The starting design is a 90-residue helical minibinder directed at ferredoxin, a small iron-sulfur electron carrier.

Target sequence: MPFFTGSIVIEKNLSCEHLLFIDIHQGELNIADNSNKVPENVSGSYYVDEECIGCELCVDTAPDNFKMAEDGTHAYVYKQPEGDSETELSDEALSSCPVDAIGDDG

Starting binder sequence: DRKRKIERLLVVAAKILLEAMEISDPYMRRAYRKMLRNLKRLVREFLERDRSRRMFMQLLLFFKAVARVIERYDPELEEEVDELRRILNQ

Co-folded model of the target and the binder:
Amino acid sequence: MPFFTGSIVIEKNLSCEHLLFIDIHQGELNIADNSNKVPENVSGSYYVDEECIGCELCVDTAPDNFKMAEDGTHAYVYKQPEGDSETELSDEALSSCPVDAIGDDG
Amino acid sequence: DRKRKIERLLVVAAKILLEAMEISDPYMRRAYRKMLRNLKRLVREFLERDRSRRMFMQLLLFFKAVARVIERYDPELEEEVDELRRILNQ
């Protein structure tokens, strides 16, 4: 497998505009699995599945709806979104999840 | 100078994610690829001069997530994460 050496492609003086031209190989699109939800989720459309890596991005993005499990290994939905603001932030959390572990088809 | 700080953070975060993709297993490489894709989206939005408070918050949360993921899954890159955090705290 060919390796991309970031230090050679990106110099110390690289402007942020050059980042738009970084070649990102196409990866598989994943969808969260509603048959594989973490157990702490409350009932409802939004859930976290077992692919979660514990990055805390969703908790920081939508703190009214997501929280970390006590052992810190994963997030879960502790309150389903209420109103436009919580829904917008929960949708942002879903779209930004690095491992696509958040779904809304629960 | 806030603009310049964000530009530097974006470049540093991109370097971290590219290096992490080189050394990580296929599962984490997929996560880093998506994070890099998210970074490119944030760069595009930043350059289009959408510099709302919400945009800056999204950038800060993204940088924190990069640091957390690297610290947990690829800790050999801790010096690079330390640079990112140092800039965040300036």
């Amino acid at each position: 497998m060919p390796f991309f050496t970031g230090s050679i492609v990106i110099e110390k003086n690289l402007s942020c505009e050059h980042l738009l031209f970084i070649d990102i190989h196409q990866g598989e699109l994943n969808i969260a699995d509603n048959s594989n939800k973490v157990p702490e989720n409350v009932s409802g459309s939004y859930y976290v599945d077992e692919e979660c890596i514990g990055c805390e991005l969703c908790v920081d993005t939508a703190p009214d709806n997501f929280k970390m499990a006590e052992d810190g290994t994963h997030a879960y939905v502790y309150k389903q979104p209420e109103g436009d603001s919580e829904t917008e932030l929960s949708d942002e959390a879903l779209s930004s999840c690095p491992v696509d572990a958040i779904g809304d088809d629960g | 100078d806030r603009k310049r700080k964000i530009e530097r953070l974006l470049v540093v975060a991109a370097k971290i994610l590219l290096e992490a993709m080189e050394i990580s297993d296929p599962y984490m490489r997929r996560a880093y690829r998506k994070m890099l894709r998210n970074l490119k989206r944030l760069v595009r939005e930043f350059l289009e001069r959408d510099r709302s408070r919400r945009m800056f918050m999204q950038l800060l949360l993204f940088f924190k997530a990069v640091a957390r993921v690297i610290e947990r899954y690829d800790p050999e890159l801790e010096e690079e994460v330390d640079e990112l955090r140092r800039i965040l705290n300036q």

All structures and binding outcomes here are computed predictions, with no experiment behind them.

Binder helix 1 lies along target L14, S15, C16 and L19. Helix 2 runs through the middle of the interface, from target L20 and I24 to the acidic E51 and the loop around P98. Helix 3 covers the target stretch from I53 to D60. Each variant is compared with the parent sequence, meaning the best design so far, and its mutations are dropped unless stated otherwise.

## Variant 1: Q58K and E78Q

The predicted outcome of Q58K with E78Q is a large improvement in target engagement. On helix 3, K58 rests against target E92, which the glutamine only grazed, and a positive charge plausibly suits that acidic neighbour. Position 78, on helix 4, has no steady contact in either form. The pose shifts: binder L10 meets target L19 and binder K34 pairs with target E51, while binder Y27 loses its hydrogen bonds to E51. Neither mutation can be credited alone, and both enter the parent sequence.

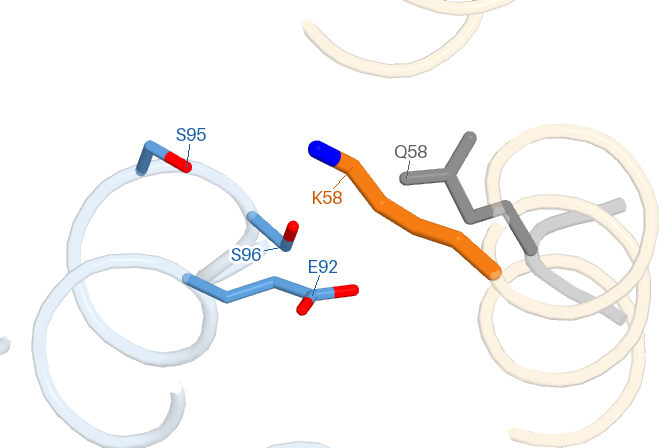
Q58K beside target E92, S95 and S96, with the old side chain gray, the new one orange and target residues blue. Throughout, dashed lines are the polar contacts of just the one model drawn; the text follows the consensus of the predictions, so the two can differ.

## Variant 2: L10Q and A65L

Once L10Q and A65L are made, the modelled interaction is severely undermined. On helix 1, L10 covered target C16, L19 and L20, whereas the polar glutamine only brushes L19. On helix 3, L65 keeps target C55 and adds L57 and P98. Lost hydrophobic cover, crowding at position 65, or both could be responsible.

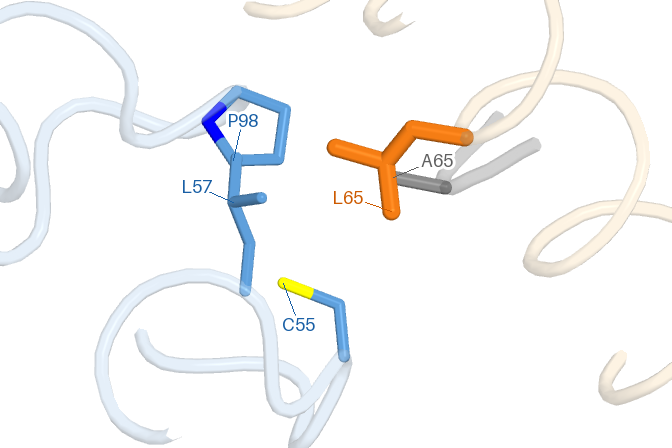
A65L with target C55, L57 and P98.

## Variant 3: E7D and K34R

Judged against the parent sequence, E7D with K34R confers diminished predicted binding. Both mutations preserve charge. Binder D7 still touches target C16, and binder R34 keeps the salt bridge to target E51 and the contact with V99, so the contacts do not explain the loss.

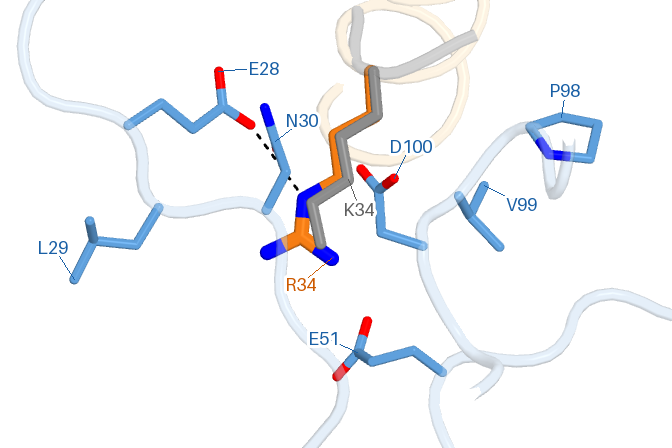
K34R among target E28, E51, V99 and D100.

## Variant 4: R37K and N38F

Modelling R37K with N38F suggests much poorer binding. On helix 2, R37 formed salt bridges with target E28 and D100 and a hydrogen bond with N30, while the lysine merely skims the surface. Binder F38 leans on target S96, giving up the asparagine's hydrogen bonds to target D100 and the P98 backbone. Dismantling this polar network is the likely cost.

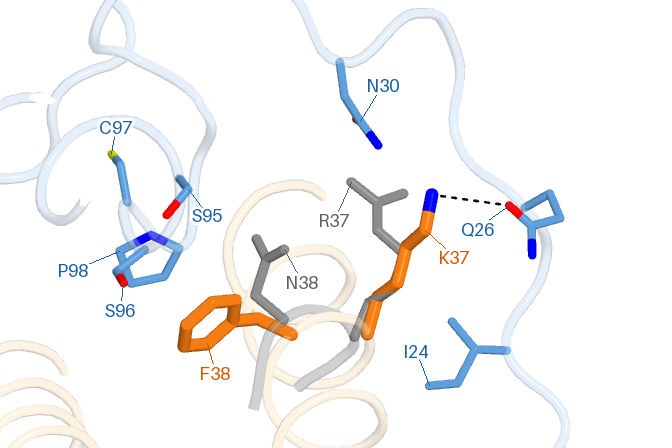
R37K and N38F near target I24, N30, S96 and P98.

## Variant 5: N38I and R72K

The computed result of N38I with R72K is a large loss of engagement. Binder I38 touches target V99, but its side chain cannot hydrogen-bond as asparagine did. On helix 3, K72 exchanges a hydrogen bond to the target G72 backbone for a salt bridge with E56. The pose moves, and binder R30 and K34 lose their pairing with target E51.

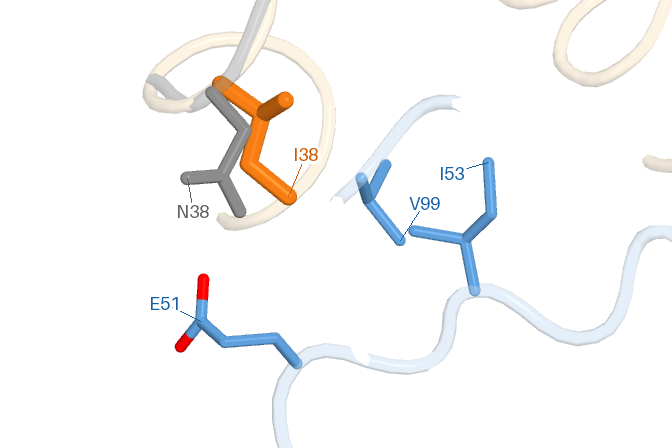
N38I near target E51, I53 and V99, with the old binder laid onto the new pose.

## Variant 6: E7K and A31W

With E7K and A31W in place, the interaction is predicted to weaken. Binder K7 keeps target C16 and adds a salt bridge to E17. On helix 2, W31 lies against target I53 and V99, which alanine hardly reached. Binder R72 loses its hydrogen bond to target G72, but otherwise the contacts offer little explanation.

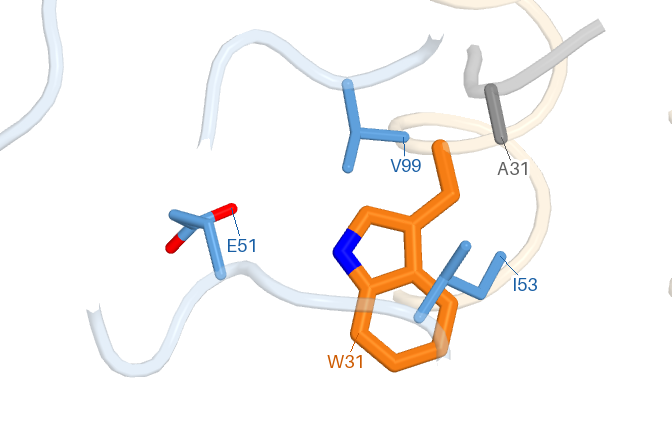
A31W with target E51, I53 and V99.

## Variant 7: N38K and K40Y

Relative to the parent sequence, N38K with K40Y reduces expected binding. Binder K38 bonds to the backbone of target S95 and C97 and pairs with D100, but leaves P98. Binder Y40 trades hydrogen bonds to the target L19 and I22 backbone for contact with I8 and I22. The salt bridge from binder K34 to target E51 also goes, and the new contacts apparently fail to compensate.

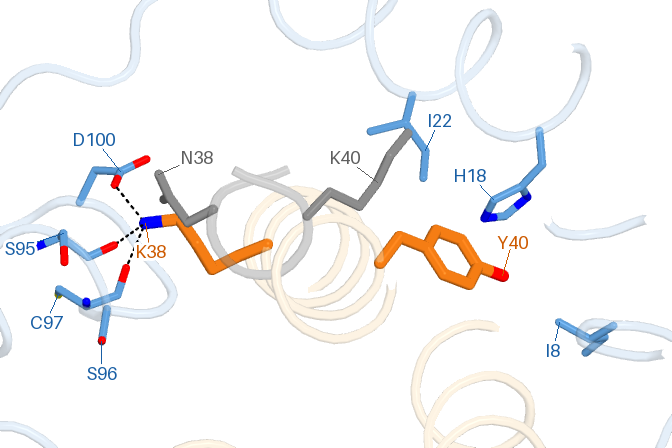
N38K and K40Y with target I8, I22, S95, C97 and D100.

## Variant 8: V11I and L36I

Evaluating V11I with L36I suggests essentially unchanged binding in the model. Binder position 11 still meets target S15, and position 36 still meets target I24. Both sites seem to accept a similar aliphatic side chain.

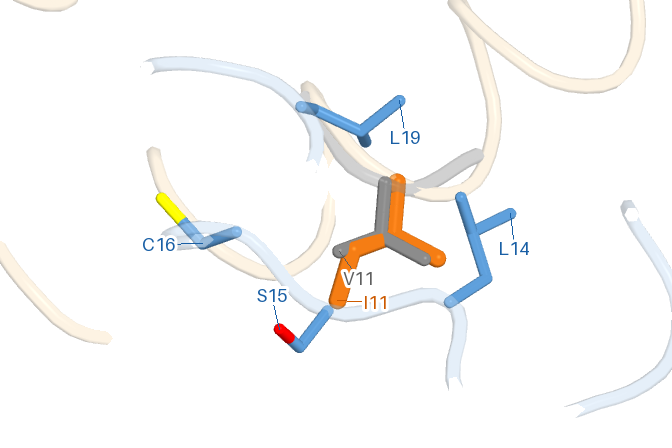
V11I beside target L14, S15, C16 and L19.

## Variant 9: L61W and R72Q

The predicted outcome of L61W with R72Q is a loss of engagement. On helix 3, W61 extends from target D60 onto L57 and T61, while its binder neighbour F62 loses L57, perhaps displaced by the large ring. Binder Q72 drops the hydrogen bond to target G72, so either mutation could be at fault.

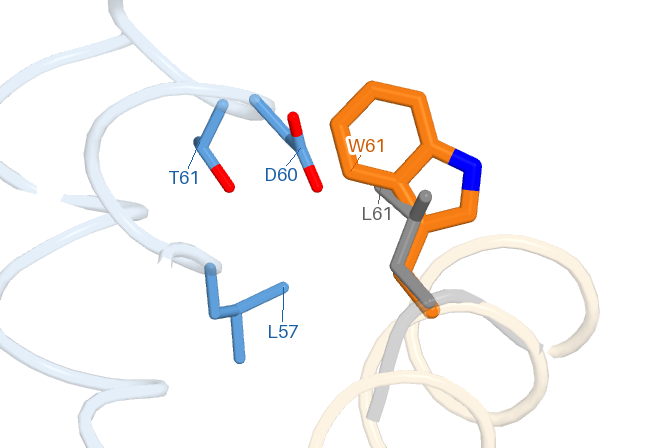
L61W with target L57, D60 and T61.

## Variant 10: N38F and K58M

Once N38F and K58M are made, the computed interaction is undermined. Binder F38 contacts target S96 and P98, but again lacks the asparagine's hydrogen bonds, and the backbone bond between binder M35 and target P98 disappears. Binder M58 adds target L57 and S96 to its E92 contact. The resemblance to variant 4 points toward position 38 without isolating it.

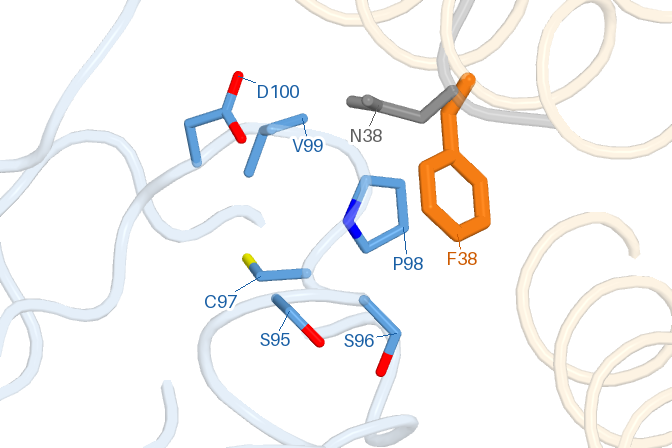
N38F beside the target stretch from S95 to D100.

## Variant 11: R37T and Y73V

Compared with the parent sequence, R37T with Y73V gives weaker predicted binding. Binder T37 seems too short, and lacks the charge, to replace arginine at target E28, N30 and D100. On helix 3, V73 has no hydroxyl and loses the tyrosine's hydrogen bond to the target I53 backbone.

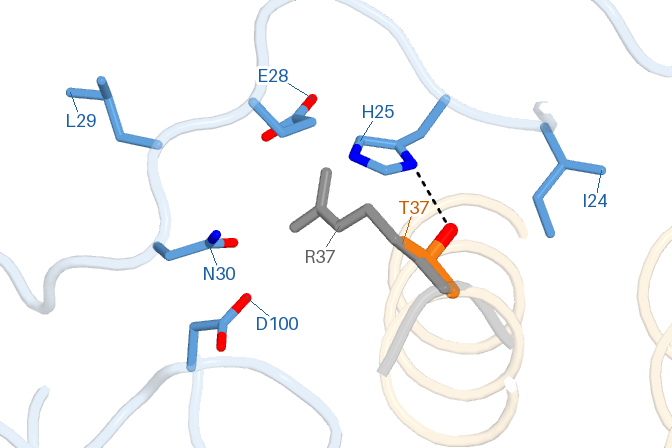
R37T with target I24, E28, N30 and D100.

## Variant 12: L10F and K58I

Modelling L10F with K58I suggests better binding. Binder F10 covers the same target C16, L19 and L20 as leucine, and its ring may fill that hydrophobic patch more fully. Binder I58 stays against target E92, so this contact needs no positive charge. Binder K15 and K40 gain hydrogen bonds to the backbone of target K12 and L20, respectively. Both mutations join the parent sequence, their separate contributions unknown.

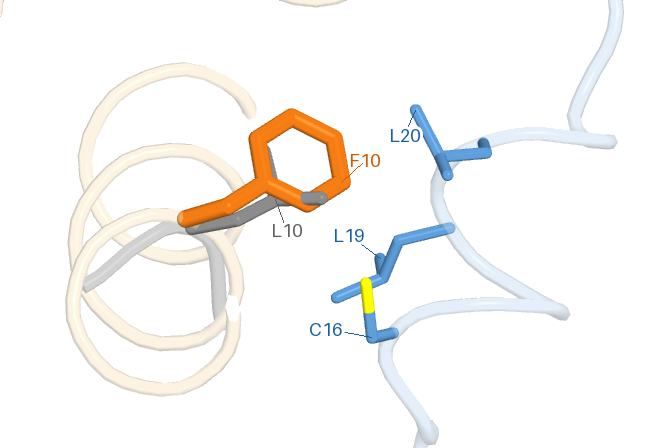
L10F with target C16, L19 and L20.

## Variant 13: A14S and E45R

The expected effect of A14S with E45R on engagement is no real change. Binder S14, still small, sits against target L19 as alanine did. Binder R45 just reaches target E92 and S95 from a position that had no steady contact. The bond from binder K15 to target K12 is lost at no evident cost.

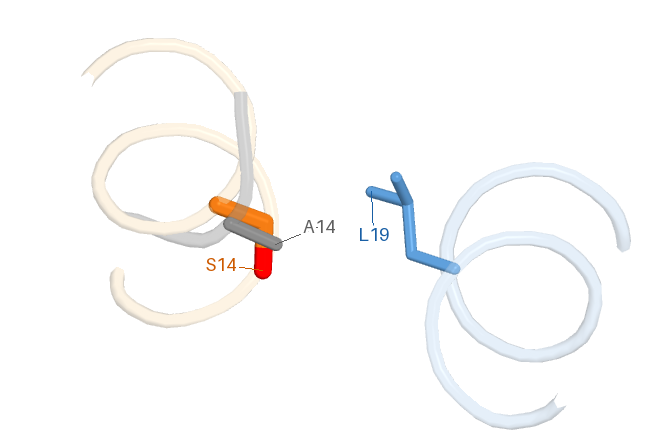
A14S beside target L19.

## Variant 14: K40Y and A65F

With K40Y and A65F introduced, the predicted interaction is greatly weakened. The binder cannot be placed reliably, so its new contacts are unknown. In the parent sequence, K40 bonds to the backbone of target L20 and I22, and A65 sits against target C55. Aromatic rings may fit poorly at either site, consistent with variants 2 and 7.

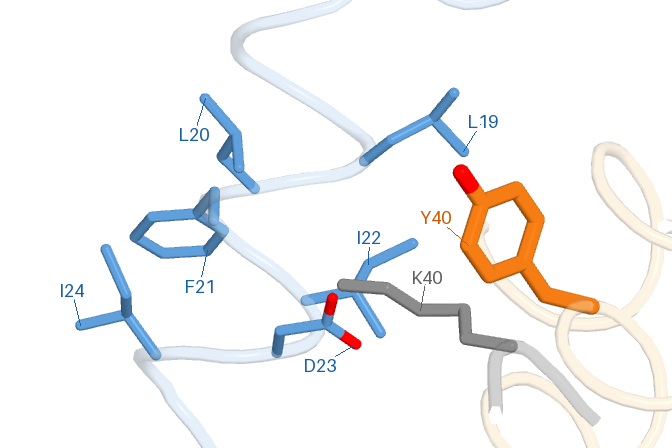
K40Y with target residues L19 through I24.

## Variant 15: K15Q and E22N

Judged against the parent sequence, K15Q with E22N leaves computed binding about the same. On helix 1, Q15 moves its hydrogen bond from the backbone of target K12 to that of E11, and touches target I10, L14 and L19. Binder N22 loses the bond to the target I8 backbone. These effects may cancel, or both may be minor.

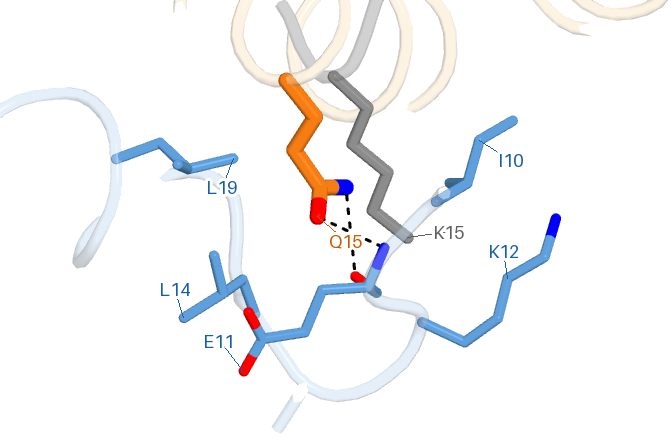
K15Q among target I10, E11, K12, L14 and L19.

## Variant 16: E22A and L42I

The prediction for E22A with L42I suggests unchanged binding. Binder A22 also gives up the bond to target I8, while binder I42 keeps leucine's contact with target S96. The hydrogen bond from position 22 appears dispensable.

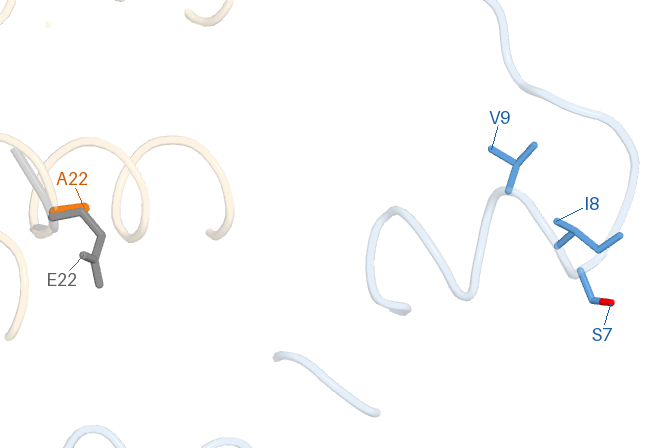
E22A near target S7, I8 and V9.

## Variant 17: L18W and M35Y

The modelled outcome of L18W with M35Y is a large loss of engagement. On helix 1, W18 keeps target I10 but leaves I8 for I22 and I24. On helix 2, Y35 retains the contact and backbone bond with target P98 and adds I53. The contacts do not explain so large a drop, though the extra bulk may strain the fit.

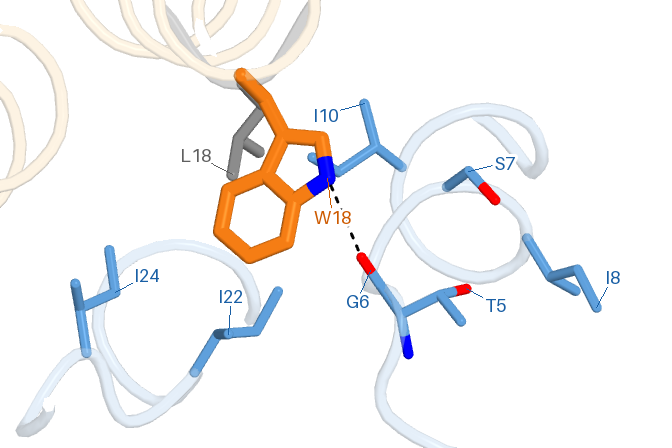
L18W with target I8, I10, I22 and I24.

## Variant 18: V11E and V43E

Once V11E and V43E are made, the interaction is expected to weaken. Binder V11 lay against target C16 and L19, and binder V43 against target L20, but neither glutamate holds a steady contact. The pose shifts, and binder F10 loses target C16 and L19. Burying carboxylates against this hydrophobic patch is probably unfavorable.

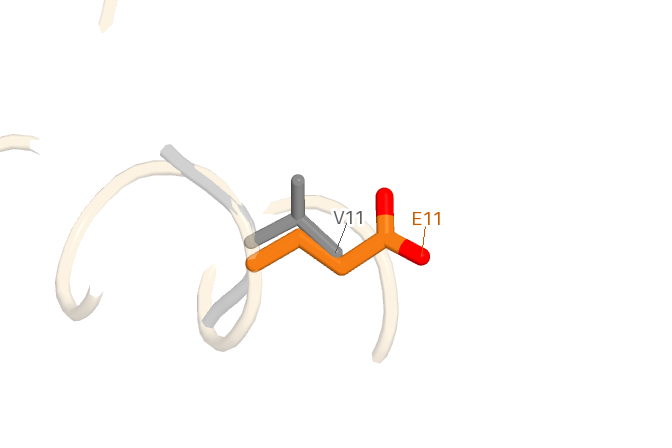
V11E with the old binder laid onto the new pose and no target residue close enough to draw.

## Variant 19: E22P and R29V

Relative to the parent sequence, E22P with R29V confers no appreciable change in predicted binding. Binder P22 loses the bond to target I8, as asparagine and alanine did. Position 29, on helix 2, has no steady target contact before or after.

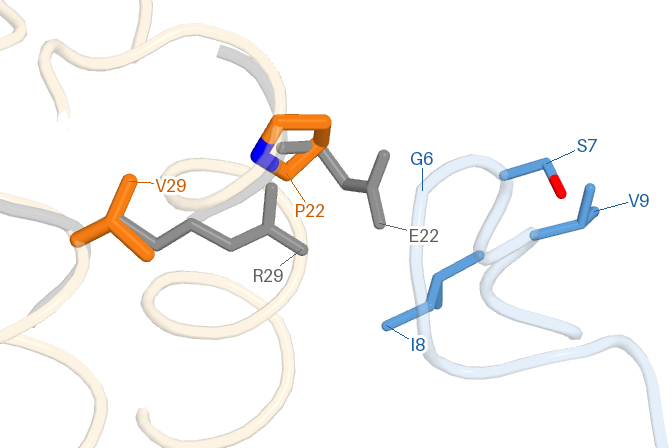
E22P and R29V with target G6, S7, I8 and V9.

## The best design and what the target favors

Variant 12 is the best design overall, differing from the start by L10F, Q58I and E78Q. Its interface is confidently modelled, and its predicted binding is much better than that of the starting design.

Final binder sequence: DRKRKIERLFVVAAKILLEAMEISDPYMRRAYRKMLRNLKRLVREFLERDRSRRMFMILLLFFKAVARVIERYDPELQEEVDELRRILNQ

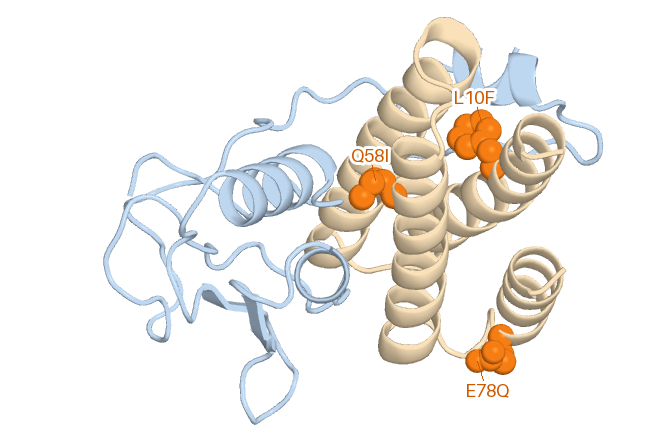
The final complex, with the target pale blue, the binder pale orange and side chains that differ from the start as orange spheres.

The predictions favor a polar centre on helix 2 with hydrophobic contacts on either side, although paired mutations make every single-position preference an inference. The best-supported choice is binder N38, which bonds to target P98 and D100: every variant replacing it fares worse. Long basic side chains are favored at binder R37, between target E28 and D100, and at binder K40, beside the backbone of target L20 and I22. Binder K34, R72 and Y73 are also worth retaining, on thinner evidence.

The target patch of C16, L19 and L20 appears to want nonpolar partners, supplied by binder F10, V11 and V43. Opposite target E92, both lysine and isoleucine at binder position 58 occur in improved variants. Binder position 22 tolerates varied side chains, and positions 14, 15, 29, 36, 42 and 45 accept the one substitution tried at each.

The predictions argue against polar or charged residues facing the hydrophobic patch, and against enlarging binder A65 next to target C55. Large aromatics at binder positions 18, 31, 35, 40 and 61 likewise appear only in variants with weaker predicted binding, even where they touch more of the target.